Scientist: The target is CqsS, the CAI-1 autoinducer sensor kinase/phosphatase from an unclassified Flavobacterium, possibly just one domain of it.

Target sequence: MDNEAVVDCGVEKRQINTTNNILPDVYDLGGKTILVVEDNSINQMVIKMITKKWLNTTVIYANNGQEGIEVIKTNKIDIVLMDLQMPVMDGYGATQAIRSGAAGLENVAIPIIAVTADVMEVTKKQIEQIGMNNYISKPIKKQELYEMVKELVF

Starting nanobody: EVQLLESGGGEVQPGGSLRLSCAASGFTVSEYIMSWYRQAPGKQREWVSHIGGGKYIDYAESVKGRFTISRDNAKNTLYLQMSSLRAEDTAVYYCARGDLSSKRYSLVWGQGTLVTVKP

The two are predicted to dock like this:
């Protein structure tokens, strides 16, 4: 349970300096499960630290696209964070497998967020064409990730 | 309007061959992930094969080495070449295309074509 206050940077007054602008930082996915498909252990650790205090949230890690597909076949996954550059099976190949039904017809529509250092327009177009729901650029920012995940799973 | 029309099904002897076609209209086949599914009587629909951009072709283990997915961009048509057919390959075969609307993903299906492999 994460009940720690978050600083509120808003400005609202003419008063003495007694106001702490800390906003509560509530990260809660209501029982949802995230699959992270990422071959780099440092990148996995970054996500692990970002999600560490998220309430009612399960995070499962796969080291490549093929392993990710196997996790999807054997677990209920609500959303995938898909790194695009991986050995064995890259994120595009893994996404095609999911979208085509190779990981099960019931899993074809799982929301998929591309995780990429490359935000060029050609990359954004490829992400959309292959059926990924959105993308997030590296380095991953906690608030951006949470808001994007929440939009796609609820 | 997106439409998919399967054809080429029929009756065949064990060990025989058939080529299924999926004629597409309203979109360009080469720009999408295209897939084949099948549904045997009394069973759930199951994935058979897919083809995406360039190098992204794969097959269900039960058909690997016997079936080949391909497409003809000039005819805007997806194919499934089936060989060494077995009784368990008897099913209605469907082609499918992905659709991403309002950030929601779903499949668009054809009507299917029946393949019967005689016992």
């Amino acid at each position: 349970m994460d009940n720690e206050a978050v600083v509120d940077c808003g400005v609202e007054k003419r008063q003495i300096n007694t106001t702490n602008n800390i906003l509560p930082d509530v990260y809660d996915l209501g029982g949802k499960t995230i699959l992270v498909v990422e071959d780099n252990s440092i990148n996995q650790m970054v996500i692990k630290m970002i999600t560490k205090k998220w309430l009612n949230t399960t995070v499962i890690y796969a080291n490549n696209g093929q392993e990710g597909i196997e996790v999807i076949k054997t677990n209920k996954i609500d959303i995938v964070l898909m790194d695009l550059q991986m050995p064995v099976m890259d994120g595009y190949g893994a996404t095609q497998a999911i979208r085509s039904g190779a990981a099960g017809l019931e899993n074809v529509a799982i929301p998929i967020i591309a995780v990429t250092a490359d935000v060029m327009e050609v990359t954004k177009k490829q992400i959309e064409q292959i059926g990924m729901n959105n993308y997030i650029s590296k380095p991953i920012k906690k608030q951006e990730l949470y808001e994007m995940v929440k939009e796609l799973v609820f | 309007e997106v439409q998919l029309l399967e054809s080429g099904g029929g009756e065949v002897q064990p060990g025989g061959s058939l080529r299924l076609s999926c004629a597409a209209s309203g979109f360009t086949v080469s720009e999408y992930i295209m897939s084949w599914y099948r549904q045997a009587p009394g069973k759930q629909r199951e994935w058979v094969s897919h083809i995406g951009g360039g190098k992204y072709i794969d097959y269900a283990e039960s058909v690997k080495g016997r079936f080949t997915i391909s497409r003809d961009n000039a005819k805007n048509t997806l194919y499934l070449q089936m060989s060494s057919l077995r009784a368990e390959d008897t099913a209605v075969y469907y082609c499918a295309r992905g659709d991403l609307s309002s950030k929601r993903y779903s499949l668009v299906w054809g009507q299917g074509t029946l393949v019967t492999v005689k016992p």

Where does the nanobody sit?

Colleague: On helices and loops around target D90 to A109 and Q129 to N133. All structures and binding changes here are computed, with no measurement to confirm them. Numbering is sequential along each chain, and residues are the nanobody's unless marked as the target's.

Scientist: I need a binder at least as good as the start. Does G53->P/K103->G clear that bar?

Colleague: Yes, it is predicted to surpass it, and becomes the working design. In CDR2, P53 adds glancing contacts with target Q129 and I130. In CDR3, G103 gives up lysine's salt bridge to target E151 but keeps the backbone hydrogen bond to target N133. Proline restricts a backbone and glycine frees it, so loop shape may matter, though neither mutation earns the credit alone.

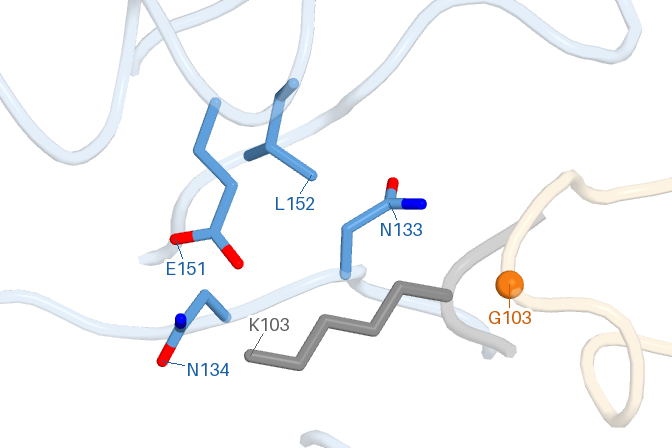
K103->G beside target N133 and E151, with the old side chain gray, the new one orange and target residues blue. Each close-up shows one of several predicted models, with close polar atoms joined by dashes; only those that persist from model to model count as bonds in the text.

Scientist: Where does I33->L/G54->K stand relative to the working design?

Colleague: Behind it in predicted binding. K54 reaches target Q126, but CDR1's L33 loses target I130. Isoleucine's branching may suit that hydrophobic contact better, although the lysine could also be responsible.

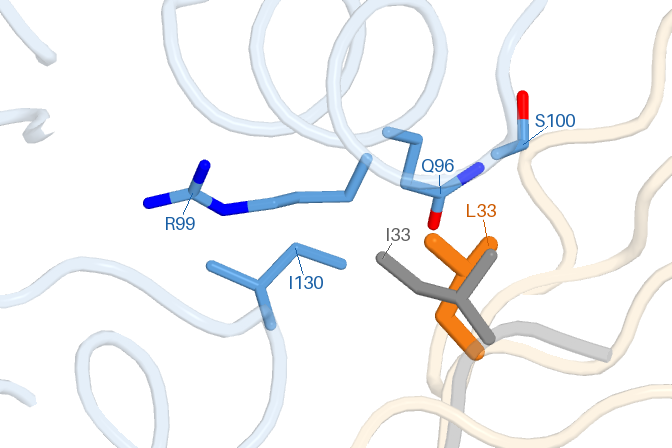
I33->L with target Q96, R99, S100 and I130.

Scientist: If S35->M were the only difference, would binding remain the same?

Colleague: No, it is predicted to increase, so M35 is carried forward. Serine only grazes target S100, whereas the longer methionine rests against it, perhaps filling spare space. Y105 also gains a hydrogen bond to the target R99 backbone, while G103 loses its bond to target N133.

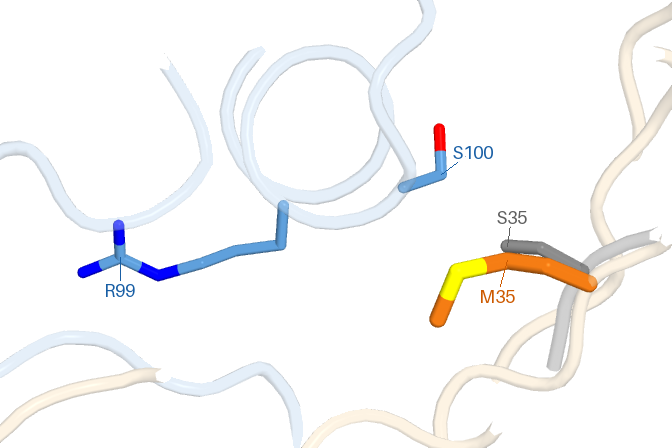
S35->M near target R99 and S100.

Scientist: Does G52->R/P53->S at least match the working design?

Colleague: No, it is predicted to fall far short. Both original residues lightly touch target Q96. The variant cannot be placed reliably, so crowding by the large arginine is only a guess.

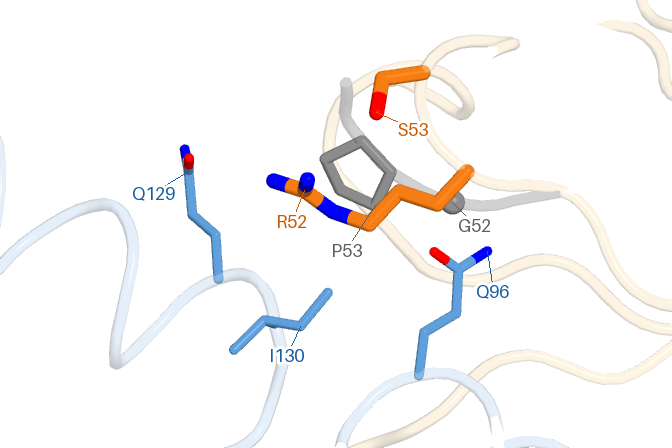
G52->R/P53->S with target Q96, Q129 and I130.

Scientist: Where does M35->Y/Y105->Q stand?

Colleague: Far behind in the predictions, with no dependable binding geometry. Y105 ordinarily lies against target R99, V108 and G131. Glutamine may lack the broad surface for that patch, or a rigid ring at 35 may fit poorly beside target S100.

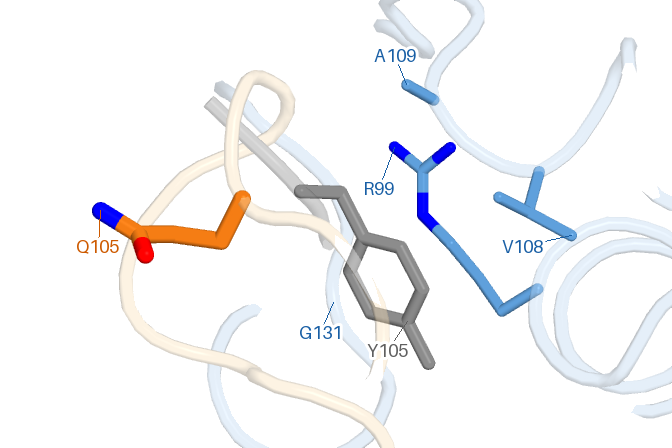
Y105->Q, with the variant laid onto the earlier design's pose, near target R99, V108 and G131.

Scientist: Would M35->H/Y105->Q leave binding unchanged?

Colleague: No, predicted binding drops sharply, and the placement is again uncertain. The shared loss of Y105 suggests that its ring matters, but both designs also replace the methionine beside target S100 with a ring.

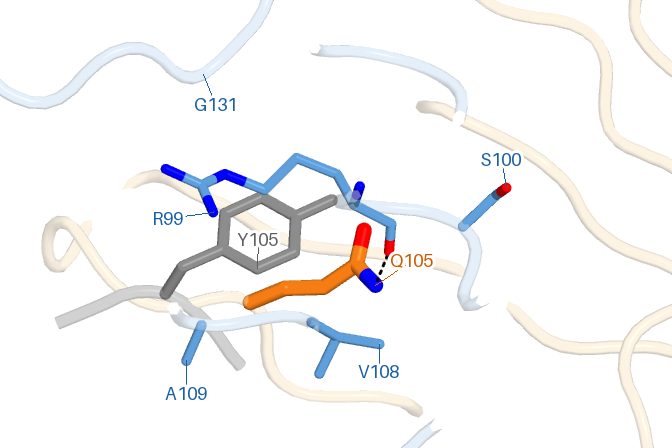
Y105->Q near target R99, S100, V108 and G131.

Scientist: Is H50->D/Y56->H at least as good as the working design?

Colleague: Yes, it roughly matches it in the predictions, but is not adopted. H56 loses tyrosine's hydrogen bond to target D90 and its packing against target D90, Y92 and G93. Meanwhile, D50 keeps the bond to target S100, and both D50 and the H56 backbone bond to target Q96. These polar gains may offset the losses.

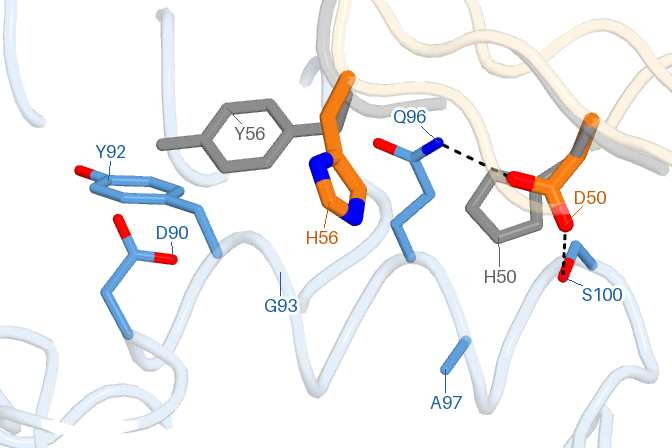
H50->D/Y56->H with target D90, Y92, Q96 and S100.

Scientist: How does G52->A compare?

Colleague: It is predicted to be far behind. Alanine makes fuller contact with target Q96, and G103 regains its bond to target N133, so the contacts don't explain the loss. CDR2 may need glycine's small size or unusual backbone angles here.

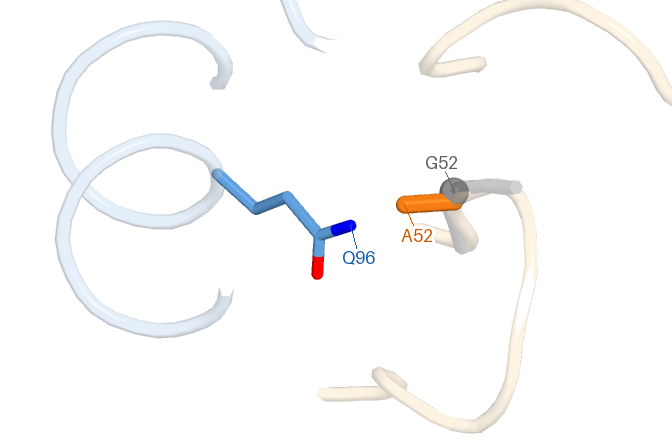
G52->A beside target Q96.

Scientist: With only M35->T/Y105->D changed, would binding stay the same?

Colleague: No, it is expected to decrease greatly. T35 scarcely reaches target S100. D105 merely brushes target V108 and A109, losing tyrosine's packing and its bond to the target R99 backbone. A short, charged side chain probably suits this partly hydrophobic patch poorly, though its effect isn't isolated.

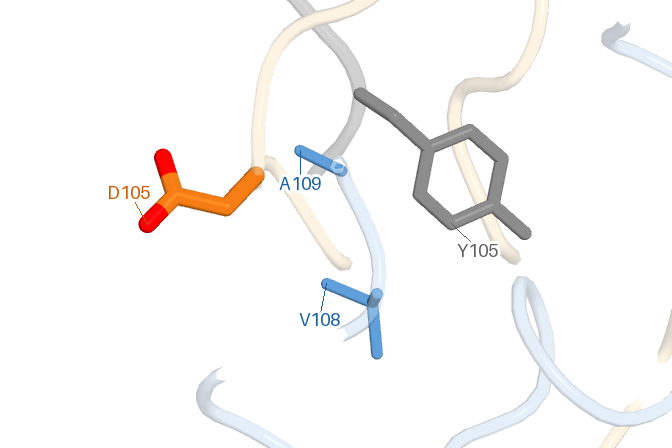
Y105->D, with the old binder laid onto the new pose, near target V108 and A109.

Scientist: Does M35->S/P53->N clear the bar?

Colleague: No, predicted binding falls well short. N53 makes a backbone hydrogen bond to target Q96, but S35 hardly meets target S100, H50 stops packing against target Q96, and Y105 loses its bond to target R99. Losing methionine's bulk and proline's rigidity may both contribute.

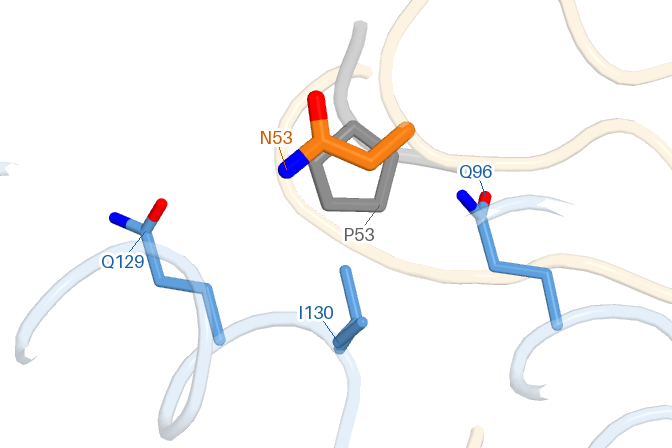
P53->N near target Q96, Q129 and I130.

Scientist: Where does P53->N/L107->Y stand?

Colleague: Behind, by prediction. N53 again bonds to target Q96. Where leucine makes only light contact, Y107 hydrogen-bonds to the target backbone at R99, S100 and G101 and lies against target V108. However, Y105 loses its own bond to target R99 and its packing against target V108, so the tyrosines may compete for one patch. N53 could also be costly.

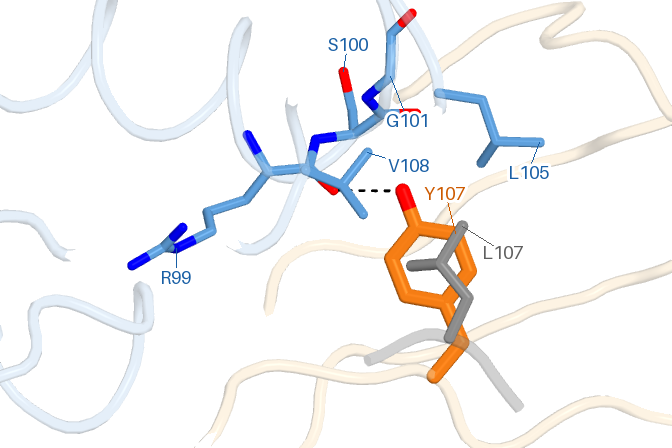
L107->Y with target R99, S100, G101 and V108.

Scientist: If L100->V were the only difference, would binding hold steady?

Colleague: No, the predicted decrease is large. Leucine spans target G131 and N133, while valine keeps only G131. The shorter side chain apparently lacks the reach for this target loop.

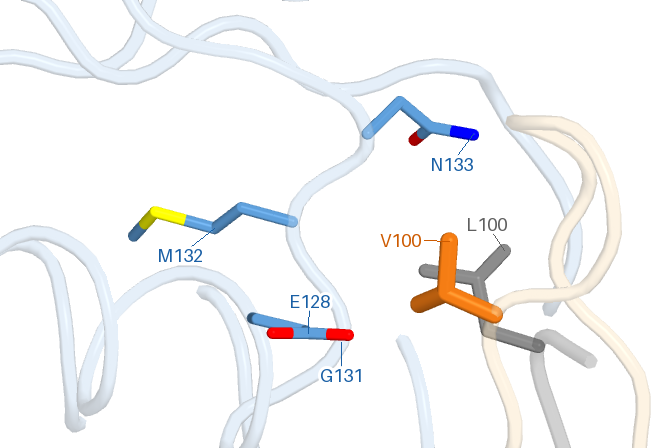
L100->V beside target G131, M132 and N133.

Scientist: Does G54->L measure up to the working design?

Colleague: Yes, it is predicted to be about level, though glycine stays. Leucine reaches target Y92 and Q126, where glycine has no lasting contact. Hydrogen bonds to target Q96 appear too, but Y56 loses packing there and Y105 loses its bond to target R99. These changes may cancel.

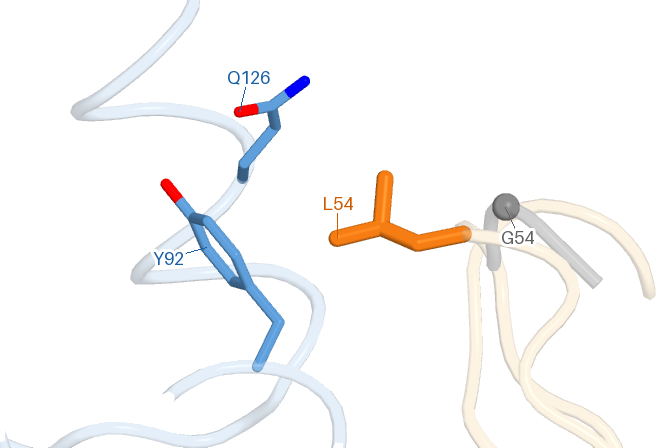
G54->L with target Y92 and Q126.

Scientist: Where does M35->S/S102->G stand?

Colleague: Ahead in predicted binding, and it becomes the working design. S35 gives up close packing against target S100, and neither residue at 102 consistently touches the target. Elsewhere, I33 meets target S100, P53 meets target Q129, and G103 regains its bond to target N133, while Y105 loses its bond to target R99. Since methionine was earlier favored over serine, G102 is the likely benefit, perhaps by letting CDR3 settle differently.

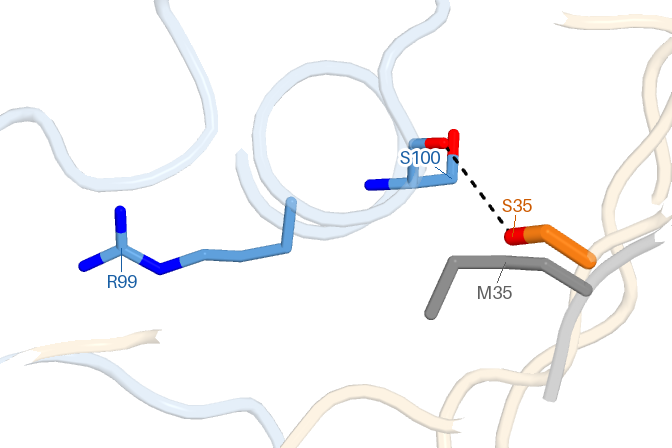
M35->S near target R99 and S100.

Scientist: Would G103->T alone leave binding the same?

Colleague: No, predicted binding falls steeply. Threonine keeps the backbone bond to target N133 and adds contact with target L152, while the bond from P53 to target Q96 gives way to bonds from H50 and Y56. Those contacts offer no clear explanation, but a branched side chain may strain CDR3.

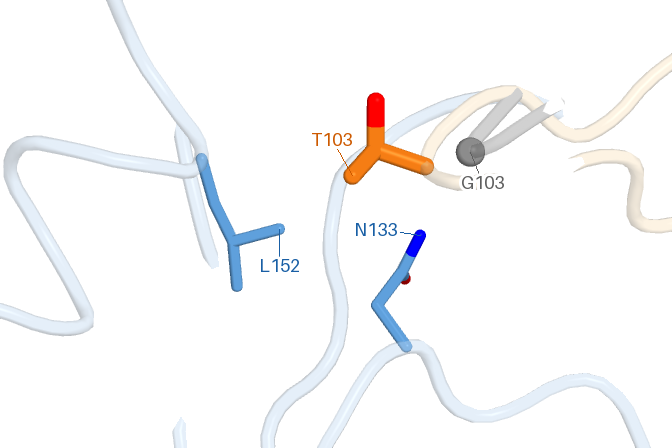
G103->T beside target N133 and L152.

Scientist: Which design is best overall?

Colleague: The one carrying G53->P/S102->G/K103->G, predicted to bind far better than the start, with a confidently modelled interface.

Its sequence: EVQLLESGGGEVQPGGSLRLSCAASGFTVSEYIMSWYRQAPGKQREWVSHIGPGKYIDYAESVKGRFTISRDNAKNTLYLQMSSLRAEDTAVYYCARGDLSGGRYSLVWGQGTLVTVKP

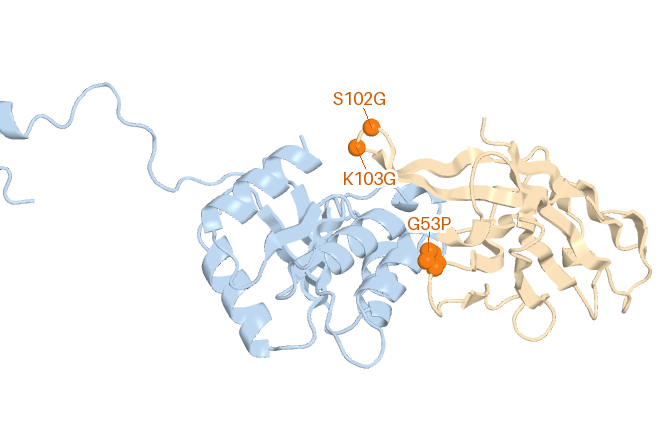
The final complex, with the target pale blue, the binder pale orange and side chains that differ from the start as orange spheres.

Scientist: What does this target want from a binder?

Colleague: The predictions favor hydrogen-bonding side chains around target S100, supplied by Y37, W47 and H50. Around them lie nonpolar and aromatic contacts: I33 on target I130, L100 on target G131, Y105 and L107 on target V108, and W109 on target L105. Y56 covers target D90 to Q96, although D50 with H56 does about as well.

They also favor glycine at 52, 102 and 103, in a design with proline at 53. They discourage enlarging 52, shortening L100 to valine and putting threonine at 103. Small polar replacements for Y105 look risky too, though they always come paired with mutations at 35. Extra contacts alone do not ensure better predicted binding.